# An antibody Fv against a CARD domain-containing protein

The target was a CARD domain-containing protein from Myripristis murdjan.

Target sequence: DKKLRAARTAFINRTSRPVLDALLDELLKLKIINNREMETVRAQPRTEKAQELIDMVINKGAAASSLMITVFCELDPFLSTELNISFYLVLVLQTVPSL

Starting Fv, numbered sequentially along each chain: VH: EVQLQESGPSLVKPSQTLSLTCSVTGDSLTSGNWNWIRKFPGNKLEYMGYISGAGVINYNPSLKSRISITRDTSKNQYYLQLNSVTTEDTATYYCARFRLLTPDHYWGQGTTLTVSS VL: DVLMTQTPLSLPVSLGDQASISCRSSQSLVFINGVSALEWYLQKPGQSPKLLIYKASERASGVPDRFSGSGSGTDFTLKISRVEAEDLGVYYCFQLSHYPKTFGAGTKLELK

Backbone model:
Amino acid sequence: DKKLRAARTAFINRTSRPVLDALLDELLKLKIINNREMETVRAQPRTEKAQELIDMVINKGAAASSLMITVFCELDPFLSTELNISFYLVLVLQTVPSL
Amino acid sequence: EVQLQESGPSLVKPSQTLSLTCSVTGDSLTSGNWNWIRKFPGNKLEYMGYISGAGVINYNPSLKSRISITRDTSKNQYYLQLNSVTTEDTATYYCARFRLLTPDHYWGQGTTLTVSS
Amino acid sequence: DVLMTQTPLSLPVSLGDQASISCRSSQSLVFINGVSALEWYLQKPGQSPKLLIYKASERASGVPDRFSGSGSGTDFTLKISRVEAEDLGVYYCFQLSHYPKTFGAGTKLELK
């Protein structure tokens, strides 16, 4: 649980606005989020945007979370590697019912 | 639908800089990942690098001293420059958009560039 | 760099034959949720590469079911149950799990 909180916290604190905006755009294109969800999250300041984005995607389930992590790793491979984000977020997925 | 189109010269002299443009329609460069790949005579493919929607650049280490990938989001174009070319850089160059873990991948038609004196 | 070893490099067939192409990676391609980010492409003369298989075993839209992919981790196989003339060309495996992304050397599927 401490590792899971650290991964979420690190994402919220360190992900840049350009990465968050690109991530939202990709999730909309993948139909993981809809236009209403996009507009609500995109208008927020960076920290709140990051928090609401990751929490919304986690609540949508393991498949959505896997796609979000995949897109994030492609958008900012250096931050994702530095934070070992794919490892920690996969652990979060394993605490939710399977895909 | 996403479409990618390569453009640029078909002939470059050794020691010069190769410059290519990829024009994108149907999607914005500010999301996703925008790639360059080349195919050598003899059918070997080489991944060259990409620029992400967030502007993050990642180059194949074998090319990193010579390669530059940039973009102009207002024109929805991204660019490849390869410095100090030799005849070994003769290839067909592709721009491509990959969406990892999905089948949604798009390639340009390819443009053949010959390095010759 | 992840080395992708593809065998055979040339595969002569008769139409209607079964064909099998192997791809081995120097590192595990397991990515998220145990999924291997391994793809198979076909490139026909004069055309851009066309995606056949993604996630090691999933057929892309419009790909006939005579194509099947299997494997996980480091060992992958593409099978064609009954080769047709439109299947001729060069097949590539492509890994997307590690940077830089890397291709296999290609397998030319050609008539005997």
């Amino acid at each position: 649980d401490k590792k899971l909180r650290a991964a979420r916290t690190a994402f919220i604190n360190r992900t840049s606005r350009p990465v968050l905006d690109a991530l939202l755009d990709e999730l909309l294109k993948l139909k993981i989020i809809n236009n209403r969800e996009m507009e609500t999250v995109r208008a927020q300041p960076r920290t709140e945007k990051a928090q609401e984005l990751i929490d919304m995607v986690i609540n949508k389930g393991a498949a959505a979370s896997s796609l979000m992590i995949t897109v994030f790793c492609e958008l900012d491979p250096f931050l994702s590697t530095e934070l070992n984000i794919s490892f920690y977020l996969v652990l979060v997925l394993q605490t939710v019912p399977s895909l | 639908e996403v479409q990618l189109q390569e453009s640029g010269p078909s002939l470059v002299k050794p020691s010069q800089t190769l410059s290519l443009t990829c024009s994108v329609t149907g999607d914005s460069l500010t999301s996703g990942n925008w790639n360059w790949i080349r195919k050598f005579p003899g059918n070997k493919l080489e991944y060259m690098g990409y620029i992400s929607g967030a502007g993050v650049i990642n180059y194949n280490p074998s090319l990193k001293s010579r390669i530059s990938i940039t973009r102009d989001t207002s024109k929805n174009q991204y660019y490849l420059q390869l410095n100090s070319v030799t005849t070994e850089d003769t290839a067909t160059y592709y721009c491509a958009r990959f969406r990892l873990l999905t089948p949604d991948h798009y390639w340009g038609q390819g443009t053949t560039l010959t390095v010759s004196s | 760099d992840v080395l992708m070893t593809q065998t055979p490099l040339s595969l002569p067939v008769s139409l209607g034959d079964q064909a099998s192409i192997s791809c081995r990676s120097s590192q595990s391609l397991v990515f998220i949720n145990g999924v291997s980010a391994l793809e198979w492409y076909l490139q026909k003369p004069g055309q851009s590469p066309k995606l056949l298989i993604y996630k090691a075993s999933e057929r892309a839209s419009g790909v006939p079911d005579r194509f099947s992919g299997s494997g996980s981790g480091t060992d992958f196989t593409l099978k064609i149950s009954r080769v047709e003339a439109e299947d001729l060309g060069v097949y590539y495996c492509f890994q997307l799990s590690h940077y830089p992304k890397t291709f296999g050397a290609g397998t030319k599927l050609e008539l005997k």

All structures and outcomes here were computed, and none was measured at the bench.

## The heavy-chain loops

The first candidate had arginine in place of heavy-chain Gly53 and threonine in place of heavy-chain Arg97, and was predicted to be a far worse binder than the starting design. Gly53 had sat just within reach of the target's Ala22 and Leu75, while Arg97 had formed a salt bridge with target Glu26. The variant could not be placed reliably. Crowding at 53 or the missing charge at 97 could have been responsible.

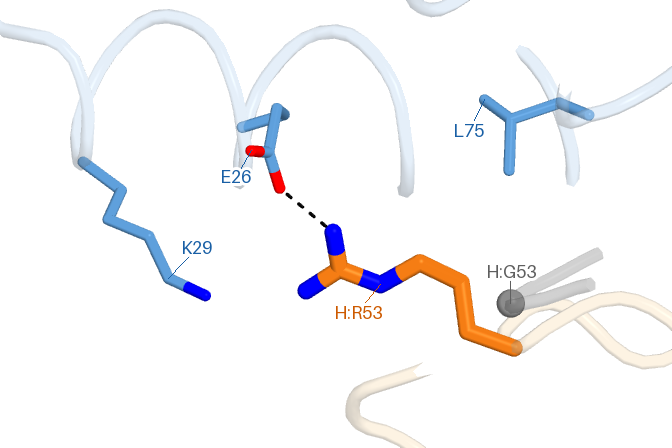
Arginine in place of heavy-chain Gly53 near target Glu26, Lys29 and Leu75, with the old side chain in gray, the new one in orange and the target's residues in blue. In every panel, a dashed line is a polar contact in that particular model; the description keeps to bonds found in a majority of the models.

With arginine in place of heavy-chain Leu101, the Fv was expected to associate much less readily than the current lead, still the starting design. This CDR-H3 leucine had rested against target Thr70, and no convincing binding mode emerged without it. A long, charged side chain was presumably hard to accommodate against that helix.

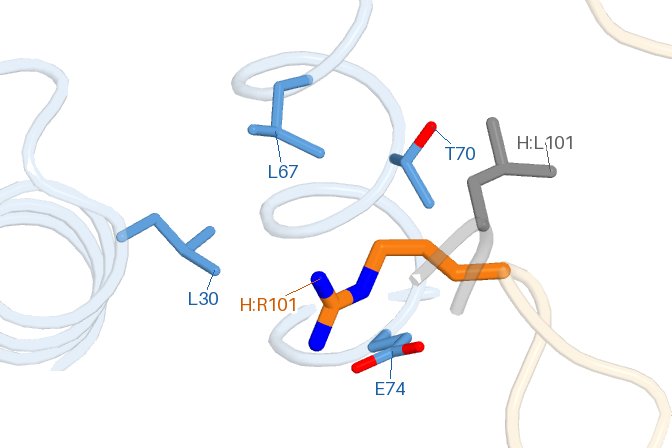
Arginine in place of heavy-chain Leu101, with target Leu30, Leu67, Thr70 and Glu74.

Leucine in place of heavy-chain Asp27 looked like a wash in silico. The CDR-H1 aspartate had paired with target Lys29 but also lay near the like-charged Glu26. Leucine made no lasting contact, and the Fv shifted. Heavy-chain Ser31 and Gly32 lost hydrogen bonds to the target, while heavy-chain Arg99 and Leu100 gained polar contacts with target Glu74, perhaps in compensation.

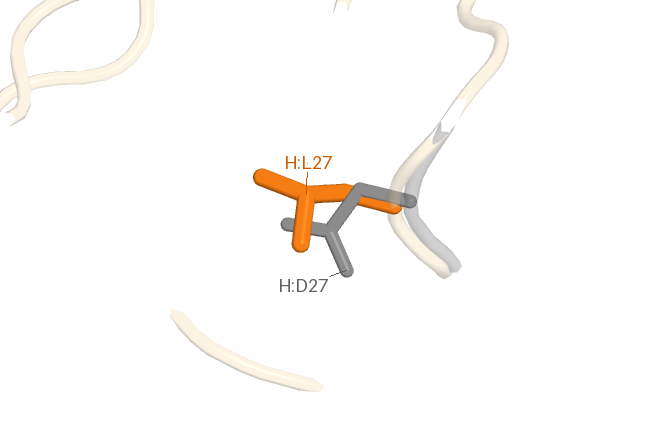
Leucine in place of heavy-chain Asp27, with the old binder overlaid on the new pose and no target residue near enough to draw.

## Around the target's Glu74 and Pro77

Valine in place of heavy-chain Asn58 was predicted to stabilize the complex, and this candidate became the current lead. The CDR-H2 asparagine had only grazed target Pro77 and Phe78, and valine was similarly light against Pro77 and Val92. Elsewhere, heavy-chain Val56 met target Asp76, and light-chain Phe31 and Ile32 reached target Phe87, although Ile32 left Val90. A nonpolar side chain probably suited these hydrophobic neighbours better than an amide, but its own contacts explained little.

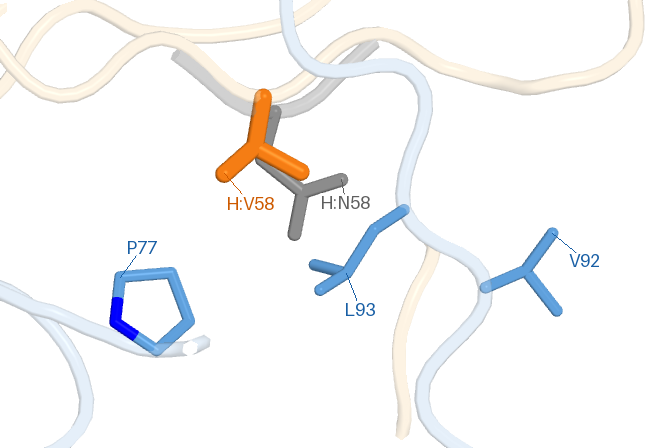
Valine in place of heavy-chain Asn58 near target Pro77, Val92 and Leu93, with the old binder overlaid on the new pose.

With arginine in place of heavy-chain Ser52 and threonine in place of light-chain Ser97, the modelled complex was far less stable than the current lead's, and no trustworthy pose remained. Ser52 had lain against target Leu75 and hydrogen-bonded to its backbone, whereas Ser97 had merely brushed target Phe87 and Tyr88. I suspected the bulky arginine, though the pairing left that unproven.

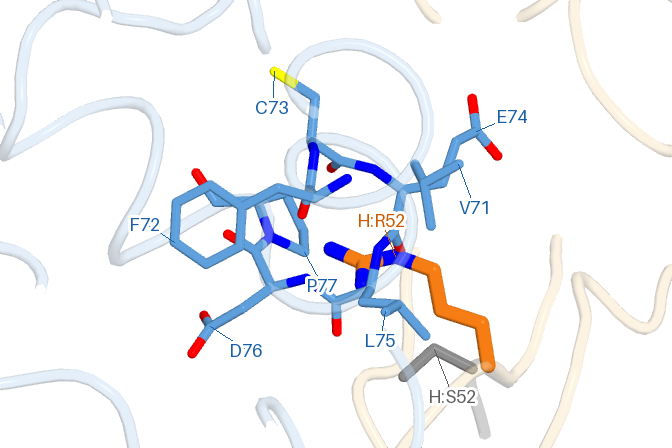
Arginine in place of heavy-chain Ser52, overlaid on the earlier design's pose, with target residues Val71 through Pro77.

Glycine in place of heavy-chain Asn33 gave what was predicted to be a worse binder. The asparagine had pressed against target Glu74, which glycine scarcely reached. The pose moved, and although light-chain Tyr99 found target Pro77, heavy-chain Tyr50 came off Glu74 and heavy-chain Val56 came off Pro77. The Asn33 side chain may have helped seat the neighbouring loop.

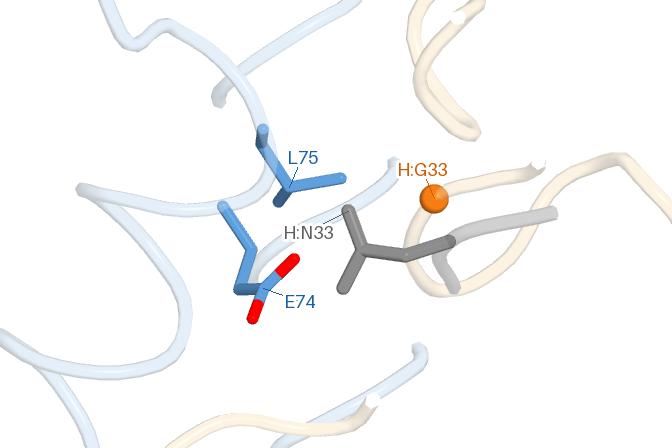
Glycine in place of heavy-chain Asn33, with target Glu74 and Leu75.

A candidate with phenylalanine in place of heavy-chain Tyr50 and isoleucine in place of heavy-chain Val56 was expected to associate about as readily as the current lead. Without its hydroxyl, residue 50 lost the hydrogen bond to the backbone of target Glu74 and leaned on Pro77 instead. Residue 56 kept target Asp76 and exchanged Pro77 for Phe78. In the shifted pose, heavy-chain Leu100 gained a backbone hydrogen bond to Glu74 and the light chain let go of target Phe87, so gains and losses may have cancelled.

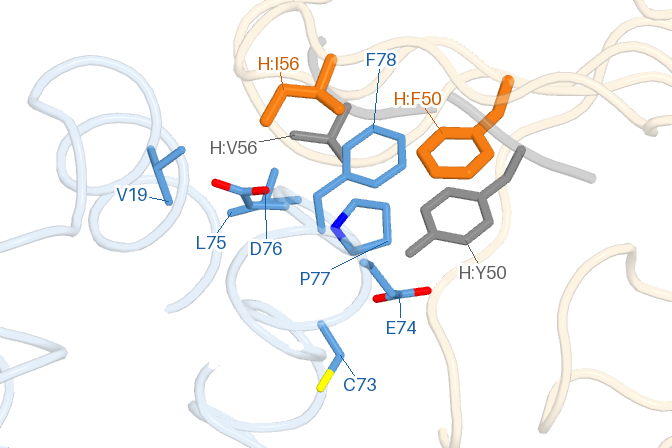
Phenylalanine in place of heavy-chain Tyr50 and isoleucine in place of heavy-chain Val56, with target Val19 and Cys73 through Phe78.

## The light-chain loops and their heavy-chain neighbours

Checked in silico, tyrosine in place of light-chain Phe31 made little difference. The CDR-L1 ring stayed against target Phe87 and also reached Thr70, while light-chain Ile32 lost Phe87. Either aromatic seemed to serve, and the added hydroxyl found no hydrogen-bonding partner on the target.

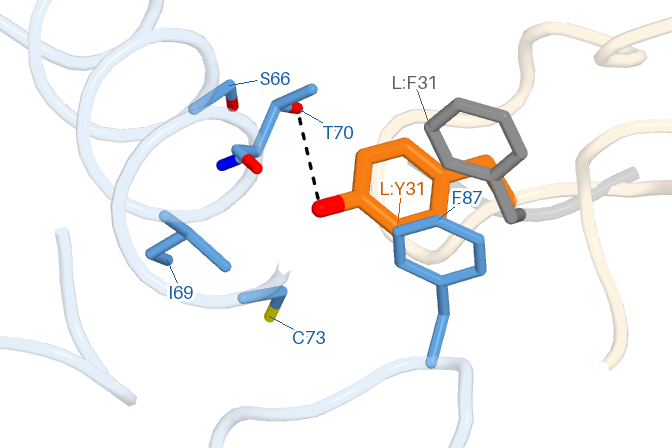
Tyrosine in place of light-chain Phe31, with target Ser66, Ile69, Thr70, Cys73 and Phe87.

Valine in place of heavy-chain Ser52, together with tyrosine in place of heavy-chain Leu101, severely destabilized the predicted complex and left no dependable pose. Valine lacked the hydroxyl that could bond to the backbone of target Leu75, and tyrosine added bulk where leucine had been just touching target Thr70. Both positions had figured in earlier steep losses, so either could have been the cause.

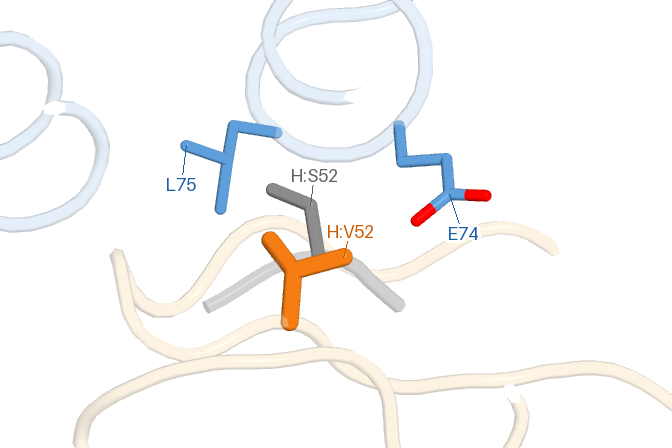
Valine in place of heavy-chain Ser52, with target Glu74 and Leu75.

With glutamate in place of heavy-chain Asp27, the computed complex was about as stable as before. The longer acid kept the salt bridge to target Lys29 and lay along that side chain, but it also approached the like-charged Glu26, from which heavy-chain Ser31 drew back. Taken with the leucine result, this suggested a forgiving position.

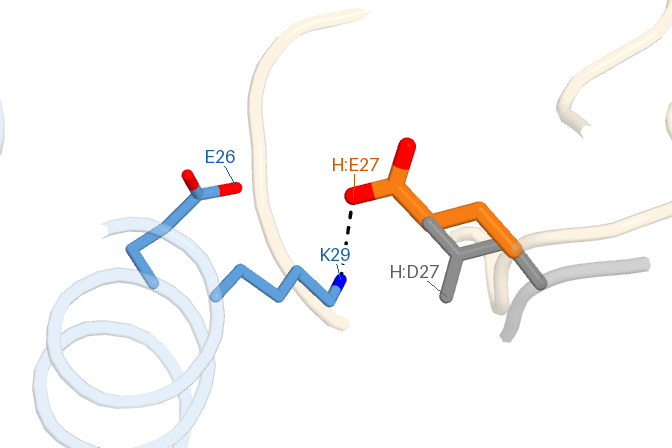
Glutamate in place of heavy-chain Asp27, with target Glu26 and Lys29.

Serine in place of heavy-chain Gly53, with glutamine in place of light-chain Tyr99, yielded a worse binder by prediction. Serine skimmed target Ala22 and Leu75 much as glycine had. Tyr99 had stacked against target Tyr88, whereas glutamine only brushed Glu74 and Pro77. The Fv shifted, loosening heavy-chain contacts with target Glu26, Glu74 and Pro77. The cost could have come from the lost ring, the added side chain at 53, or both.

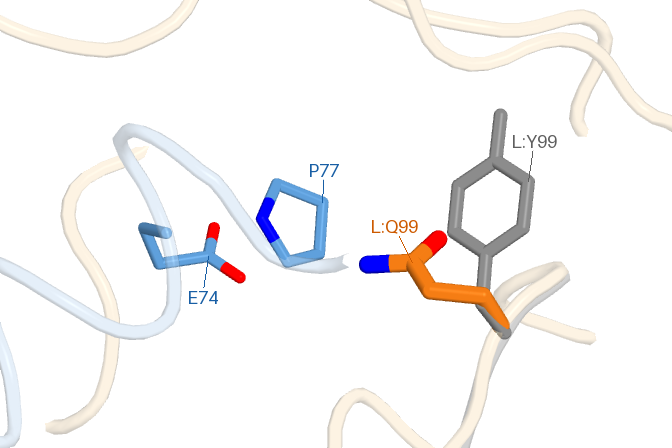
Glutamine in place of light-chain Tyr99 near target Glu74 and Pro77, with the old binder overlaid on the new pose.

The candidate with proline in place of light-chain Ser97 was modelled as associating about as readily as the current lead. Serine had been at the fringe of target Phe87 and Tyr88, and the proline ring settled against Tyr88. CDR-L3 apparently tolerated the stiffer backbone, but the closer contact brought no clear benefit.

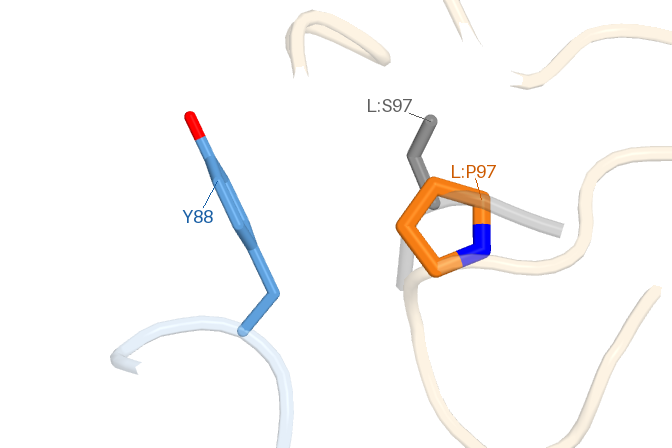
Proline in place of light-chain Ser97, with target Tyr88.

Glutamate in place of heavy-chain Gly53, combined with tyrosine in place of light-chain Ser28, looked like a major downgrade in silico. Neither residue at 28 engaged the target consistently. The glutamate pushed against target Ala22, Glu26 and Leu75, putting acid beside acid, and heavy-chain Asp27 and Ser31 lost their hold on target Lys29. Crowding and repulsion at 53 seemed the likelier explanation.

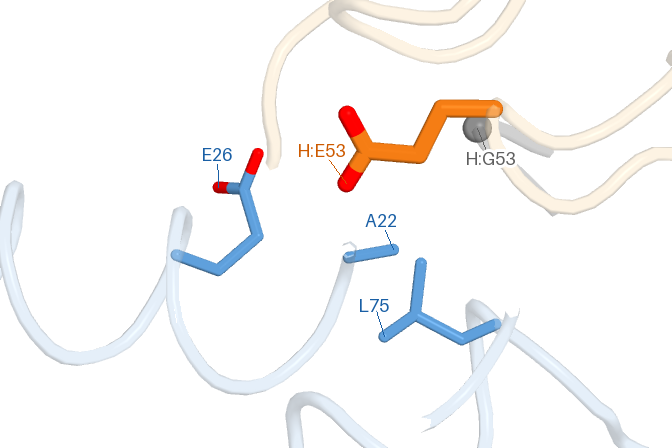
Glutamate in place of heavy-chain Gly53, with target Ala22, Glu26 and Leu75.

Aspartate in place of light-chain Asn33, with arginine in place of light-chain Lys101, stabilized the modelled complex, and the pair was carried forward in the current lead. Each kept its predecessor's interaction: a hydrogen bond to target Ser66 at 33, and a salt bridge to target Glu74 at 101. Heavy-chain Leu100 gained a backbone hydrogen bond to Glu74, light-chain Phe31 moved from target Phe87 to Cys73, and heavy-chain Arg99 left target Leu30. A charged acceptor and a guanidinium group may each have made firmer partners, but their contributions could not be separated.

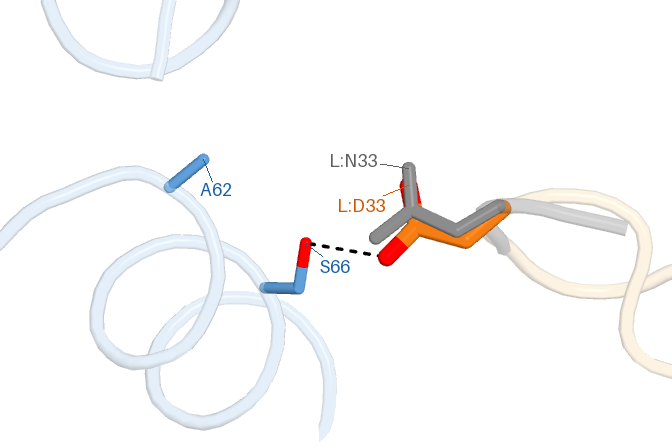
Aspartate in place of light-chain Asn33, with target Ala62 and Ser66.

## CDR-H2 and CDR-H3

With phenylalanine in place of heavy-chain Val56, predicted stability stayed level with that of the current lead. The ring kept valine's contacts with target Asp76 and Phe78 and added Pro77, but heavy-chain Val58 lost Phe78. The larger residue seemed mostly to redistribute the packing across this patch.

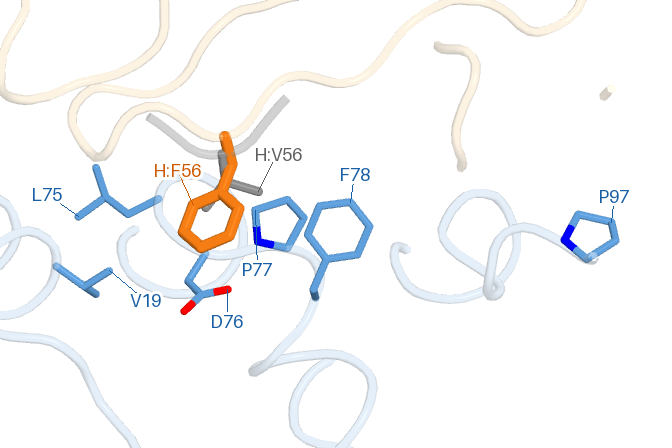
Phenylalanine in place of heavy-chain Val56, with target Val19, Leu75 through Phe78, and Pro97.

Aspartate in place of heavy-chain Arg99 was computed to be a roughly neutral substitution. Arginine had formed a salt bridge with target Glu26 while sitting near the like-charged Lys29. Aspartate faced the acidic Glu26 and Glu74 instead, and heavy-chain Asn33 lost its hydrogen bond to Glu74. Heavy-chain Leu101 and light-chain His98 did reach target Leu67 and Leu89, respectively, but the contacts did not fully explain why reversing the charge was tolerated.

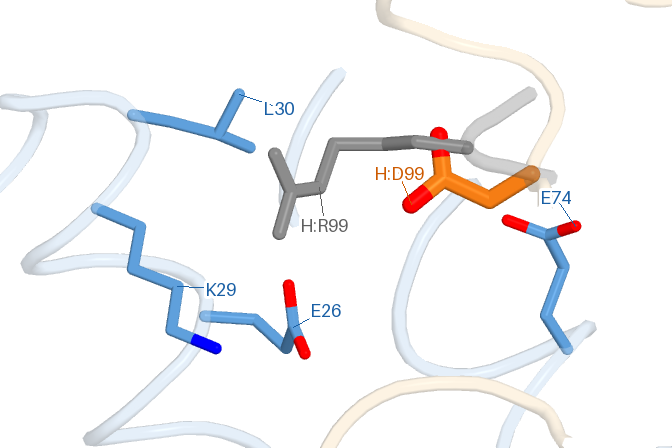
Aspartate in place of heavy-chain Arg99, with target Glu26, Lys29, Leu30 and Glu74.

A candidate with leucine in place of heavy-chain Ile57 was expected to associate about as readily as the current lead. Both isomers made only glancing contact with target Phe78, so moving the branch point presumably mattered little.

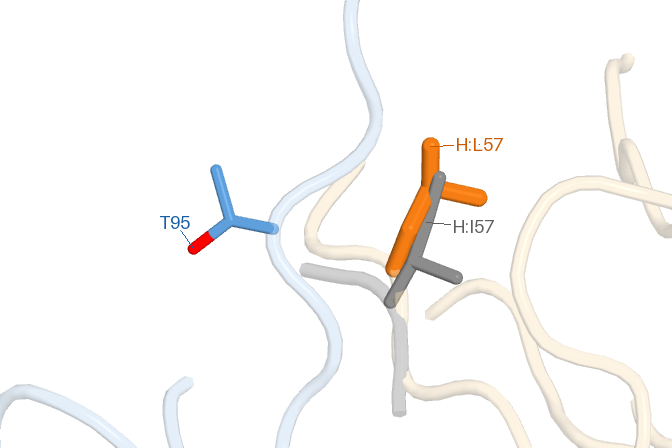
Leucine in place of heavy-chain Ile57, with target Thr95.

Tyrosine in place of heavy-chain Gly53 came out in silico as a steep downgrade, with no credible binding mode. Glycine had fitted beside target Ala22 and Leu75, where there was probably no room for a ring. Unlike the earlier substitutions here, this one was made alone, so the loss could be assigned to position 53.

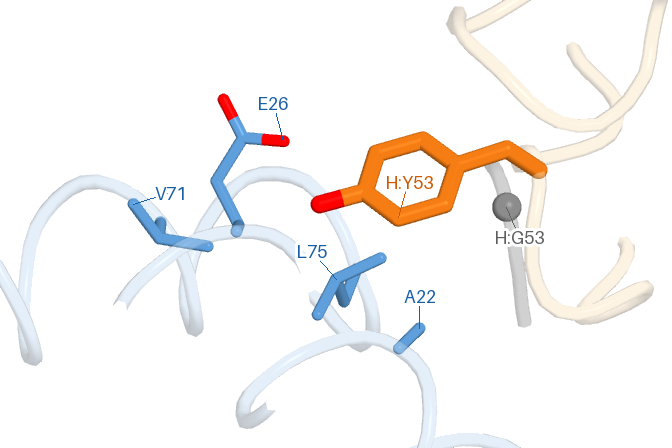
Tyrosine in place of heavy-chain Gly53, with target Ala22, Glu26, Val71 and Leu75.

## The interface as a whole

The best design had valine in place of heavy-chain Asn58, aspartate in place of light-chain Asn33 and arginine in place of light-chain Lys101. It was predicted to bind far better than the starting Fv, with moderate confidence in the modelled interface.

Its sequence: VH: EVQLQESGPSLVKPSQTLSLTCSVTGDSLTSGNWNWIRKFPGNKLEYMGYISGAGVIVYNPSLKSRISITRDTSKNQYYLQLNSVTTEDTATYYCARFRLLTPDHYWGQGTTLTVSS VL: DVLMTQTPLSLPVSLGDQASISCRSSQSLVFIDGVSALEWYLQKPGQSPKLLIYKASERASGVPDRFSGSGSGTDFTLKISRVEAEDLGVYYCFQLSHYPRTFGAGTKLELK

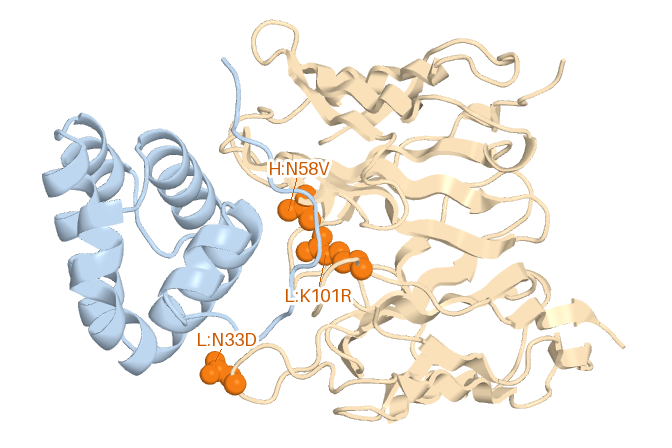
The final complex, with the target in pale blue, the binder in pale orange and the side chains that differ from the start as orange spheres.

The predictions favored a binder built around target Glu74, with heavy-chain Asn33 and Leu100 against it and a basic residue at light-chain 101 forming a salt bridge. The favored light chain combined that arginine with Asp33, which hydrogen-bonded to target Ser66. On the nonpolar side, the models preferred valine to asparagine at heavy-chain 58, by target Pro77, Phe78 and Val92. They accepted either a small or an aromatic hydrophobe at heavy-chain 56, and either phenylalanine or tyrosine at light-chain 31. The salt bridges from heavy-chain 27 and 99 to target Lys29 and Glu26 appeared dispensable.

Above all, the predictions favored keeping CDR-H2 compact against target Ala22 and Leu75, with glycine at heavy-chain 53 and, less certainly, a hydrogen-bonding serine at 52. They also favored leucine at heavy-chain 101, against target Thr70. The changes to avoid were added bulk at 52 or 53, arginine at heavy-chain 101, and removal of the heavy-chain Asn33 side chain.